# A nanobody at the strand edge of a DUF3331 protein

A histidine sits on a strand near the N terminus of this target, a DUF3331 domain-containing protein from Caballeronia, and the starting nanobody met it with both its framework and its CDR3 loop. Nothing was measured in a lab: the structures were predicted, and each effect was judged from a computed assessment of the interface.

Target: MGPAANGHVSITIRERLTSRTASVSWSDSQLGCFAEQVWSLGRARVEDVCSISGEHIARGDPVFRPRKMRPPAINERSVIAAHHVLDAPLAE

Starting nanobody: QVQLQESGGGSVQAGGSLRLSCVASGSIYGIKSMDWYRQAPGKQRELVAGIESSGRTYYGDFVKGRFTISRDNAKNTVYLQMDSLKPEDTAVYYCAATQKLSSITSLYYWGHGTQVTVSS

This is the structural model for those sequences.
Amino acid sequence: MGPAANGHVSITIRERLTSRTASVSWSDSQLGCFAEQVWSLGRARVEDVCSISGEHIARGDPVFRPRKMRPPAINERSVIAAHHVLDAPLAE
Amino acid sequence: QVQLQESGGGSVQAGGSLRLSCVASGSIYGIKSMDWYRQAPGKQRELVAGIESSGRTYYGDFVKGRFTISRDNAKNTVYLQMDSLKPEDTAVYYCAATQKLSSITSLYYWGHGTQVTVSS
Repeated sequence: MGPAANGHVSITIRERLTSRTASVSWSDSQLGCFAEQVWSLGRARVEDVCSISGEHIARGDPVFRPRKMRPPAINERSVIAAHHVLDAPLAE
Repeated sequence: QVQLQESGGGSVQAGGSLRLSCVASGSIYGIKSMDWYRQAPGKQRELVAGIESSGRTYYGDFVKGRFTISRDNAKNTVYLQMDSLKPEDTAVYYCAATQKLSSITSLYYWGHGTQVTVSS
């Protein structure tokens, strides 16, 4: 999803759900929001920038991205570098 | 909030050069990267180049040394110098920025874009 115009996205990692999934809050100032969305561990398909830290992501790097859904989520191409989730402690 | 304003787009013949500028204004504390993306009609947005607050730079594979990103911290401005332009570089170019608010929360911003058209 490309940007529509001057706008912003807010992203918060809410919690780790399993070893391979996390709950993420995602909000776009113009397009809508997911108060809670499941993101899953995978590998980057393209060069990109981590949505939480601004660090470079190379193709093949471990990332979390929104779990596939139908119809595709408006944020389906969003990624965060996996370490931001994996380095967080699991709940009890 | 951060506002991003792109400029410097236009039309050029293949082989030519353009320099894009992106000025960040507003509450700019905490910006960790500023980046250029591009999107051609019917195609998905793709990363062109970026620069981290540390000064580290990175480029999309298709750039192949033709573009250079730089930053002027005094002006809160990043530049994209585009040389050896090709018709396939025709797209709207967007400036984007990532602002880290905490270890788990960030804001991501983008401008409204500037058109680059490269004719053969």

Numbering is sequential along each chain, not by an antibody scheme, and all mutations were in the binder. Initially, CDR3 paired backbone to backbone with the target strand carrying that histidine, His8. CDR1, CDR2 and the framework covered a second patch, from target Glu47 to Arg59.

## The second patch and the CDR3 strand

Step 1 put glutamine in place of Arg56, serine in place of Tyr58 and tyrosine in place of Thr98. Arg56 had grazed target His56, Tyr58 had rested on Val49 and His56, and Thr98 on Gly54. Predicted association was strongly disfavored relative to the starting design, and no reliable pose emerged. Losing one ring and crowding another against the glycine may both have hurt.

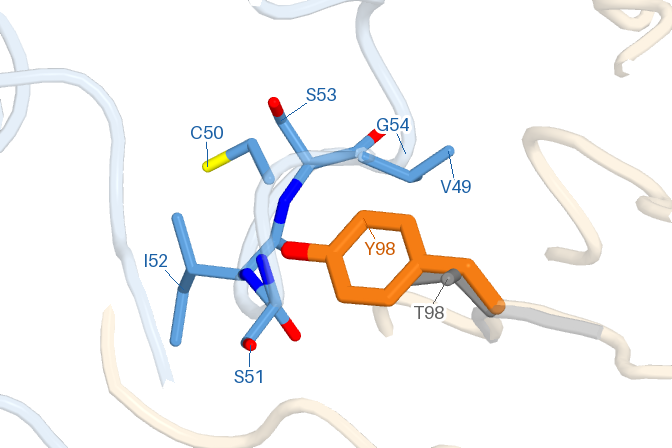
Tyrosine in place of Thr98 near target Ser53 and Gly54, with the old side chain gray, the new one orange and target residues blue. Only one of the repeated predictions is pictured each time, with dashes for its possible hydrogen bonds; a bond that most other predictions lack is treated as absent in the text.

Step 2 placed aspartate at Ser33, threonine at Ser106 and glycine at Tyr109. The serines had hydrogen-bonded to the target backbone, Ser33 at Gly54 and Ser106 at Ile11 and Ser51, while Tyr109 lay against His8. These mutations sharply reduced predicted affinity and left the pose uncertain. Glycine may have loosened the paired strand, though no mutation was isolated.

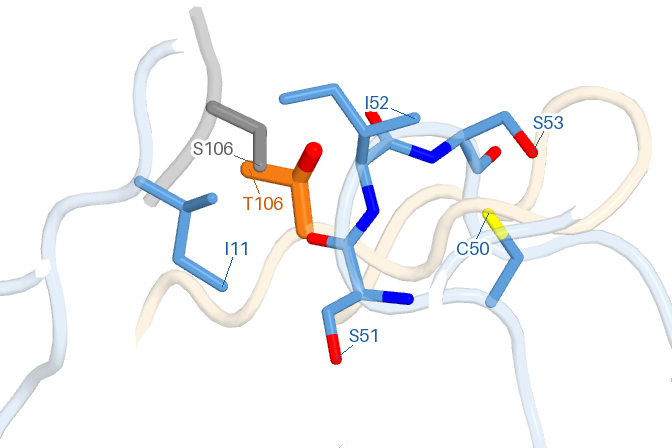
Threonine in place of Ser106, near target Ile11, Ser51 and Ile52.

Step 3 put tyrosine in place of Ile104, whose backbone had paired with target Ile13. Predicted affinity climbed steeply, and this became the running best. The strand pairing slid by two residues: Tyr104 now paired with target Ile11, Ser106 with Val9 and Tyr108 with Gly7, while Thr105 hydrogen-bonded to Ser10. Some contacts with the second patch were lost. Strand side chains alternate faces, so such a slide keeps each on its original face but changes its neighbors. The tyrosine probably favored a better-fitting register.

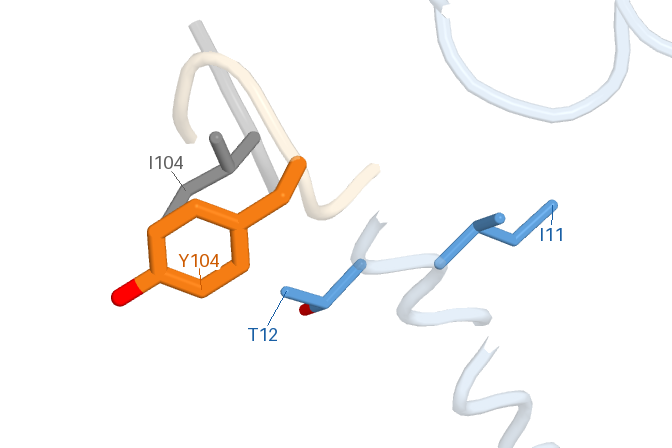
Tyrosine in place of Ile104, beside target Ile11 and Thr12.

Step 4 put arginine in place of Lys100, which had only brushed target Ile52. Modelled binding went down sharply. Arg100 settled against target Ser53, but Thr105 lost its bond to Ser10 and Tyr108 its hold on Asn6 and Gly7. In this setting, the new contact seemed to come at the strand's expense.

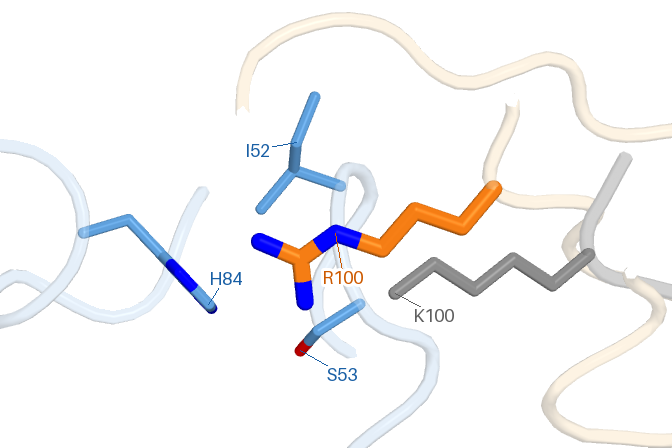
Arginine in place of Lys100, with target Ile52, Ser53 and His84.

## Around target Val49 and Gly54

Step 5 placed valine at Asp35, glutamine at Tyr58 and methionine at Thr105. Asp35 had grazed target Val49, Tyr58 had covered Val49 and His56, and Thr105 had bonded to Ser10. Expected affinity trailed far behind the running best, with no dependable pose. Losing the ring or the threonine hydroxyl could have been responsible.

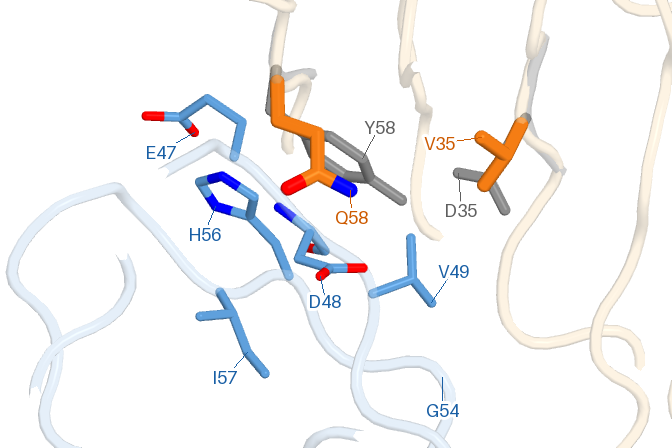
Glutamine in place of Tyr58 and valine in place of Asp35, near target Val49 and His56.

Step 6 put threonine in place of Ser33, which had hydrogen-bonded to the backbone of target Gly54. Predicted affinity was much lower, and the model could not place the binder confidently. Threonine keeps the hydroxyl and adds only a methyl group, so the contacts offered no clear explanation.

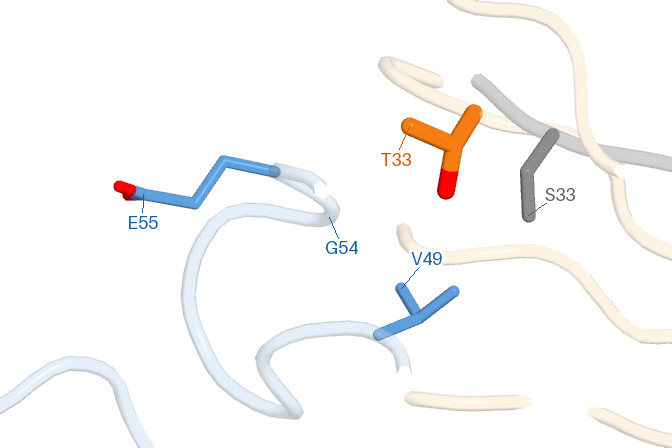
Threonine in place of Ser33, near target Val49, Gly54 and Glu55.

Step 7 placed tryptophan at Asp35, leucine at Arg56 and tyrosine at Leu107. Asp35 had skimmed target Val49, Arg56 had hydrogen-bonded to His56, and Leu107 had leaned on His8. Computed association was disfavored relative to the running best. Trp35 reached target Val49 and His56, Tyr107 stayed on His8, and Leu56 made no lasting contact. Lys100 gained contacts, but Ser106 lost target Ser51 and Tyr108 lost Val9, suggesting that the added bulk unsettled CDR3.

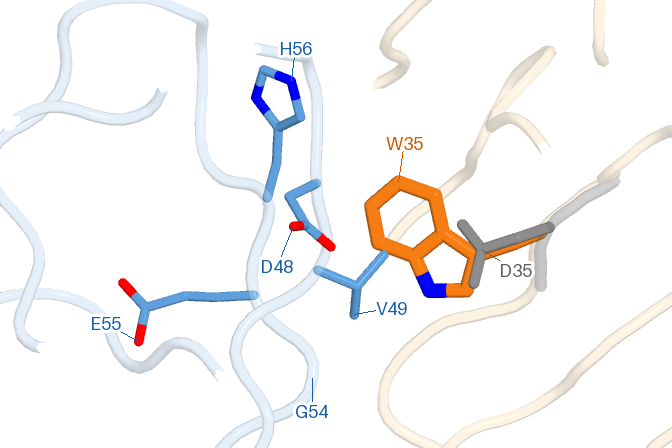
Tryptophan in place of Asp35, with target Val49 and His56.

Step 8 put asparagine in place of Asp35, at the fringe of target Val49. The mutation enhanced predicted affinity and was carried forward. Asn35 still only grazed Val49, and Tyr58 lost its contact there, so packing did not explain the gain. Removing a negative charge without changing size plausibly suited a patch bearing target Glu47, Asp48 and Glu55.

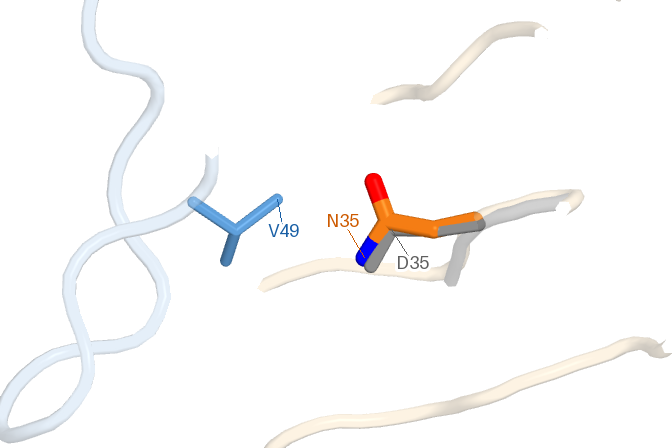
Asparagine in place of Asp35, beside target Val49.

## CDR3 side chains and the CDR2 contact

Step 9 placed glutamine at Ser106, asparagine at Tyr108 and phenylalanine at Tyr109. Ser106 had bonded to the backbone of target Val9 and Ser51. Tyr108 had spread over target Asn6 to Val9, Asp28 and Gln30, hydrogen-bonding to Asp28, and Tyr109 had touched Asn6. Predicted affinity slipped a long way, and no convincing pose remained. Removing the broadly engaged Tyr108 ring was a likely contributor.

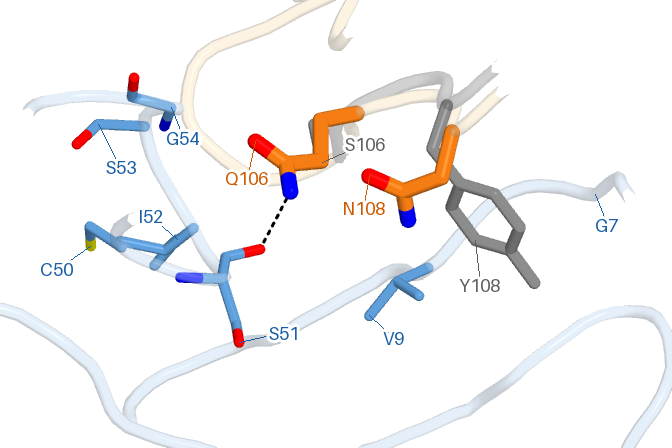
Asparagine in place of Tyr108 and glutamine in place of Ser106, near target Gly7, Val9 and Ser51.

Step 10 placed arginine at both Tyr58 and Tyr104, and phenylalanine at Leu107. Tyr58 had rested on target His56, Tyr104 on Thr12 while pairing with Ile11, and Leu107 on His8. Modelled binding fell heavily, without a trustworthy pose. Flexible, charged side chains were probably poor substitutes for the rings.

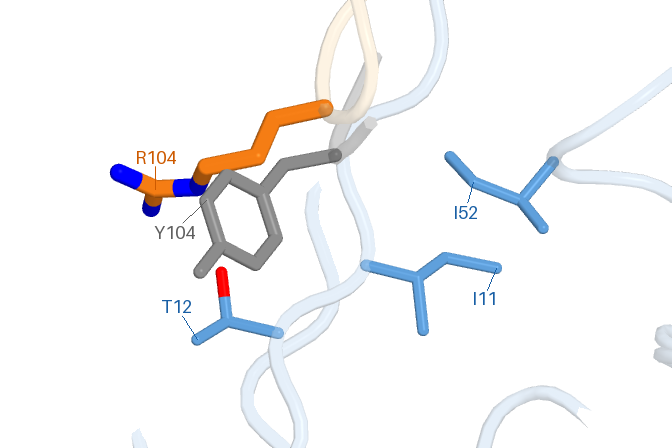
Arginine in place of Tyr104, near target Ile11, Thr12 and Ile52.

Step 11 placed arginine at Lys32, serine at Arg56 and glutamate at Ser106. Lys32 had brushed target Ser53 and Gly54, Arg56 had bonded to His56, and Ser106 to Val9 and Ser51. Expected affinity lagged far behind the running best, and the pose was unresolved. Glutamate may have been too large for the space between the target's strand and its Ser51 loop.

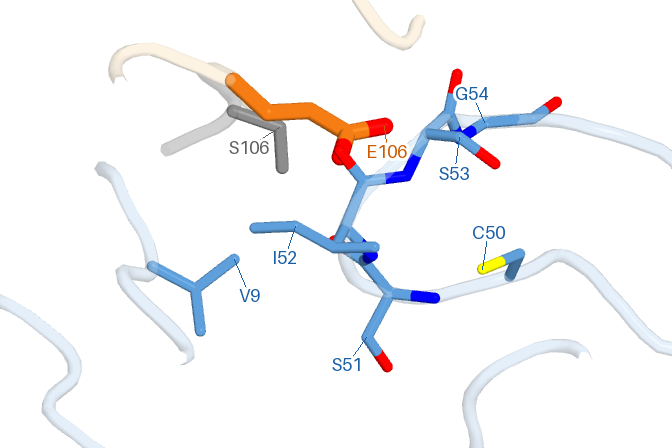
Glutamate in place of Ser106, near target Val9, Ser51 and Ile52.

Step 12 put arginine in place of Tyr58 alone, removing the ring that lay against target His56. Predicted affinity was much lower, again with no credible pose. This mutation was therefore damaging by itself, even with acidic target residues nearby. The histidine seemed to need a flat packing partner.

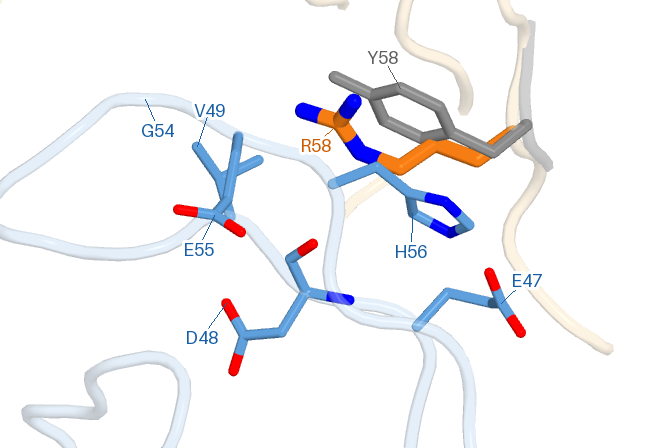
Arginine in place of Tyr58, near target Glu47, Val49 and His56.

## CDR3 between the strand and the Ser51 loop

Step 13 placed valine at Thr98, isoleucine at Tyr104 and alanine at Ser106. Thr98 had touched target Gly54, Tyr104 had paired with Ile11, and Ser106 had bonded to Val9 and Ser51. Computed association was disfavored relative to the running best. Val98 stayed on Gly54, but the original register returned: Ile104 paired with target Ile13 and touched Leu90, while Ala106 paired with Ile11. That reversal probably accounted for the decline.

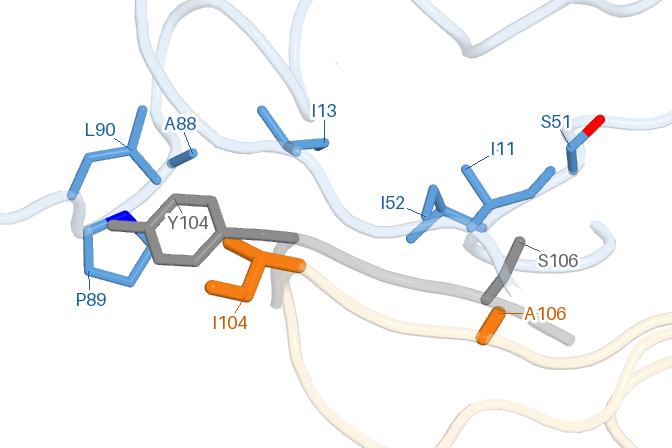
Isoleucine in place of Tyr104 and alanine in place of Ser106, with target Ile11, Ile13, Ile52 and Leu90.

Step 14 put threonine in place of Ser103, which had scarcely reached target Ile52. The mutation was about neutral for predicted affinity and was not kept. Thr103 was equally peripheral, which likely explained the tolerance, and Ser106 traded its bond to the target's Ser51 backbone for one to Ile52.

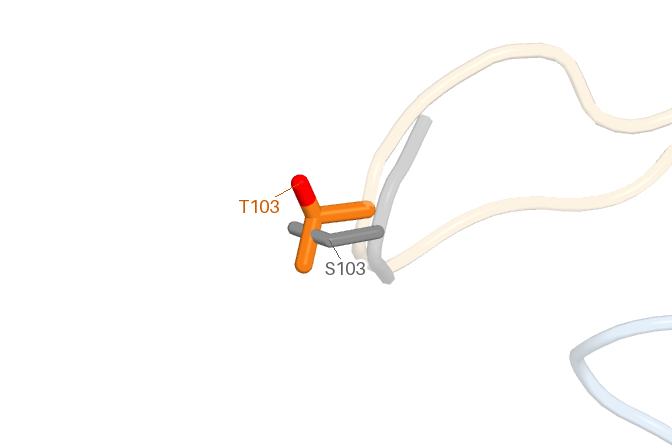
Threonine in place of Ser103, with no target residue near enough to draw.

Step 15 put valine in place of Thr98, which had sat against target Gly54. Predicted affinity dropped steeply. Val98 kept that contact, but the pose shifted, and although some starting contacts returned, Tyr104 lost its pairing with target Ile11 and Thr105 its bond to Ser10. Valine has threonine's shape without its hydroxyl, so that group may have helped position CDR3.

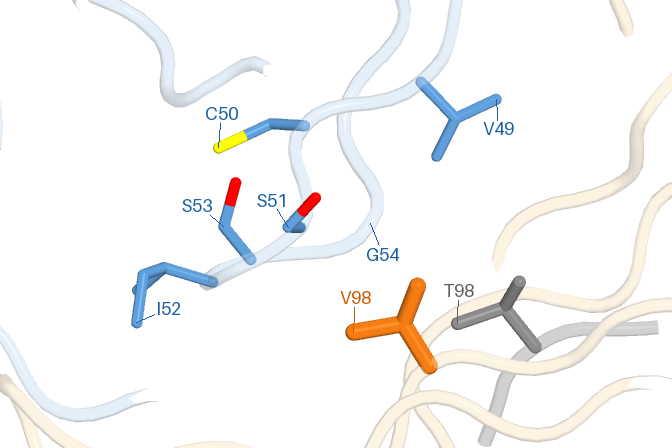
Valine in place of Thr98, near target Ser53 and Gly54.

Step 16 placed tyrosine at Asn35, tryptophan at Thr105 and threonine at Tyr108. Asn35 had grazed target Val49, Thr105 had bonded to Ser10, and Tyr108 had bridged the strand and Asp28. Modelled binding went down greatly. Tyr35 met target Val49, Trp105 lay on Thr12, and Thr108 paired with Val9, as in the starting register. Tyr104 alone evidently could not hold the newer alignment.

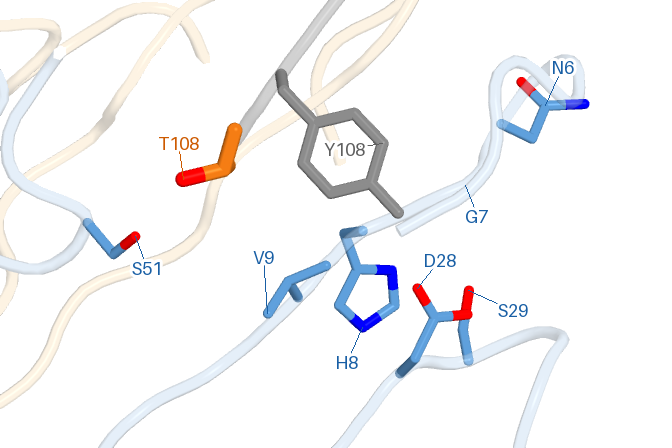
Threonine in place of Tyr108, with target Gly7, Val9 and Asp28.

## The rim from target Ser53 to His56

Step 17 placed threonine at Ser33, glutamine at Arg56 and arginine at Lys100. Ser33 had bonded to target Gly54, Arg56 to His56, and Lys100 had skimmed Ile52 and Ser53. Predicted affinity exceeded that of the running best, and all three were kept. Thr33 retained the Gly54 bond and added packing against target Glu55 and His56, while Arg100 rested on Ser53. Gln56 made no steady contact, but binder Glu52 now bonded to the His56 side chain, and Tyr108 to target Gln30.

Thr33 and Arg100 had each been strongly disfavored alone, before Asn35 was present. Asn35 or the departure of Arg56 may have let them fit, but no variant separated these possibilities.

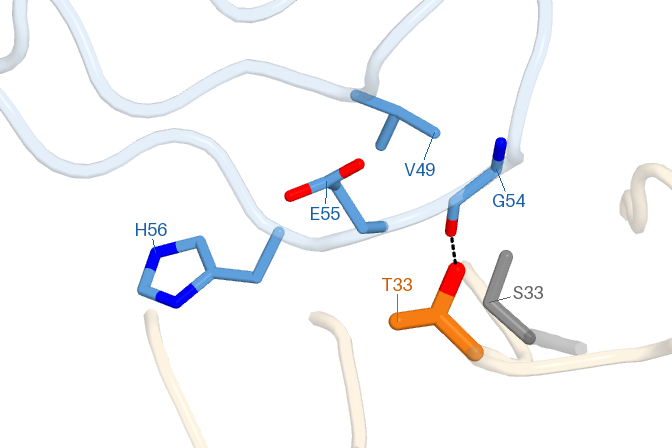
Threonine in place of Ser33, with target Gly54, Glu55 and His56.

## What the target wants

That last design was the best overall. It carried Thr33, Asn35, Gln56, Arg100 and Tyr104, and its confidently modelled interface was predicted to be far better than the start.

Final nanobody: QVQLQESGGGSVQAGGSLRLSCVASGSIYGIKTMNWYRQAPGKQRELVAGIESSGQTYYGDFVKGRFTISRDNAKNTVYLQMDSLKPEDTAVYYCAATQRLSSYTSLYYWGHGTQVTVSS

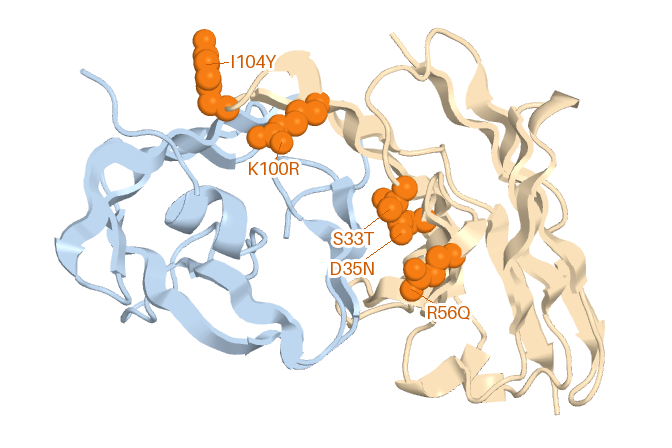
The final complex, with the target pale blue, the binder pale orange and the mutated side chains as orange spheres.

The predictions favor a CDR3 strand pairing binder positions 104, 106 and 108 with target Ile11, Val9 and Gly7. Tyrosine at 104 promotes that register. The evidence for small hydroxyl side chains at 105 and 106, and for tyrosine at 108 reaching target Asp28 and Gln30, is less direct, since these changed only in combination.

On the second patch, the predictions favor binder Tyr58 against target His56, Thr98 against Gly54, and a small neutral amide at 35. Thr33, Gln56 and Arg100 are supported only as a set. They disfavor arginine at 58, valine at 98 and, more tentatively, bulk at 35 or 106. Above all, they disfavor extra packing gained at the cost of the strand register.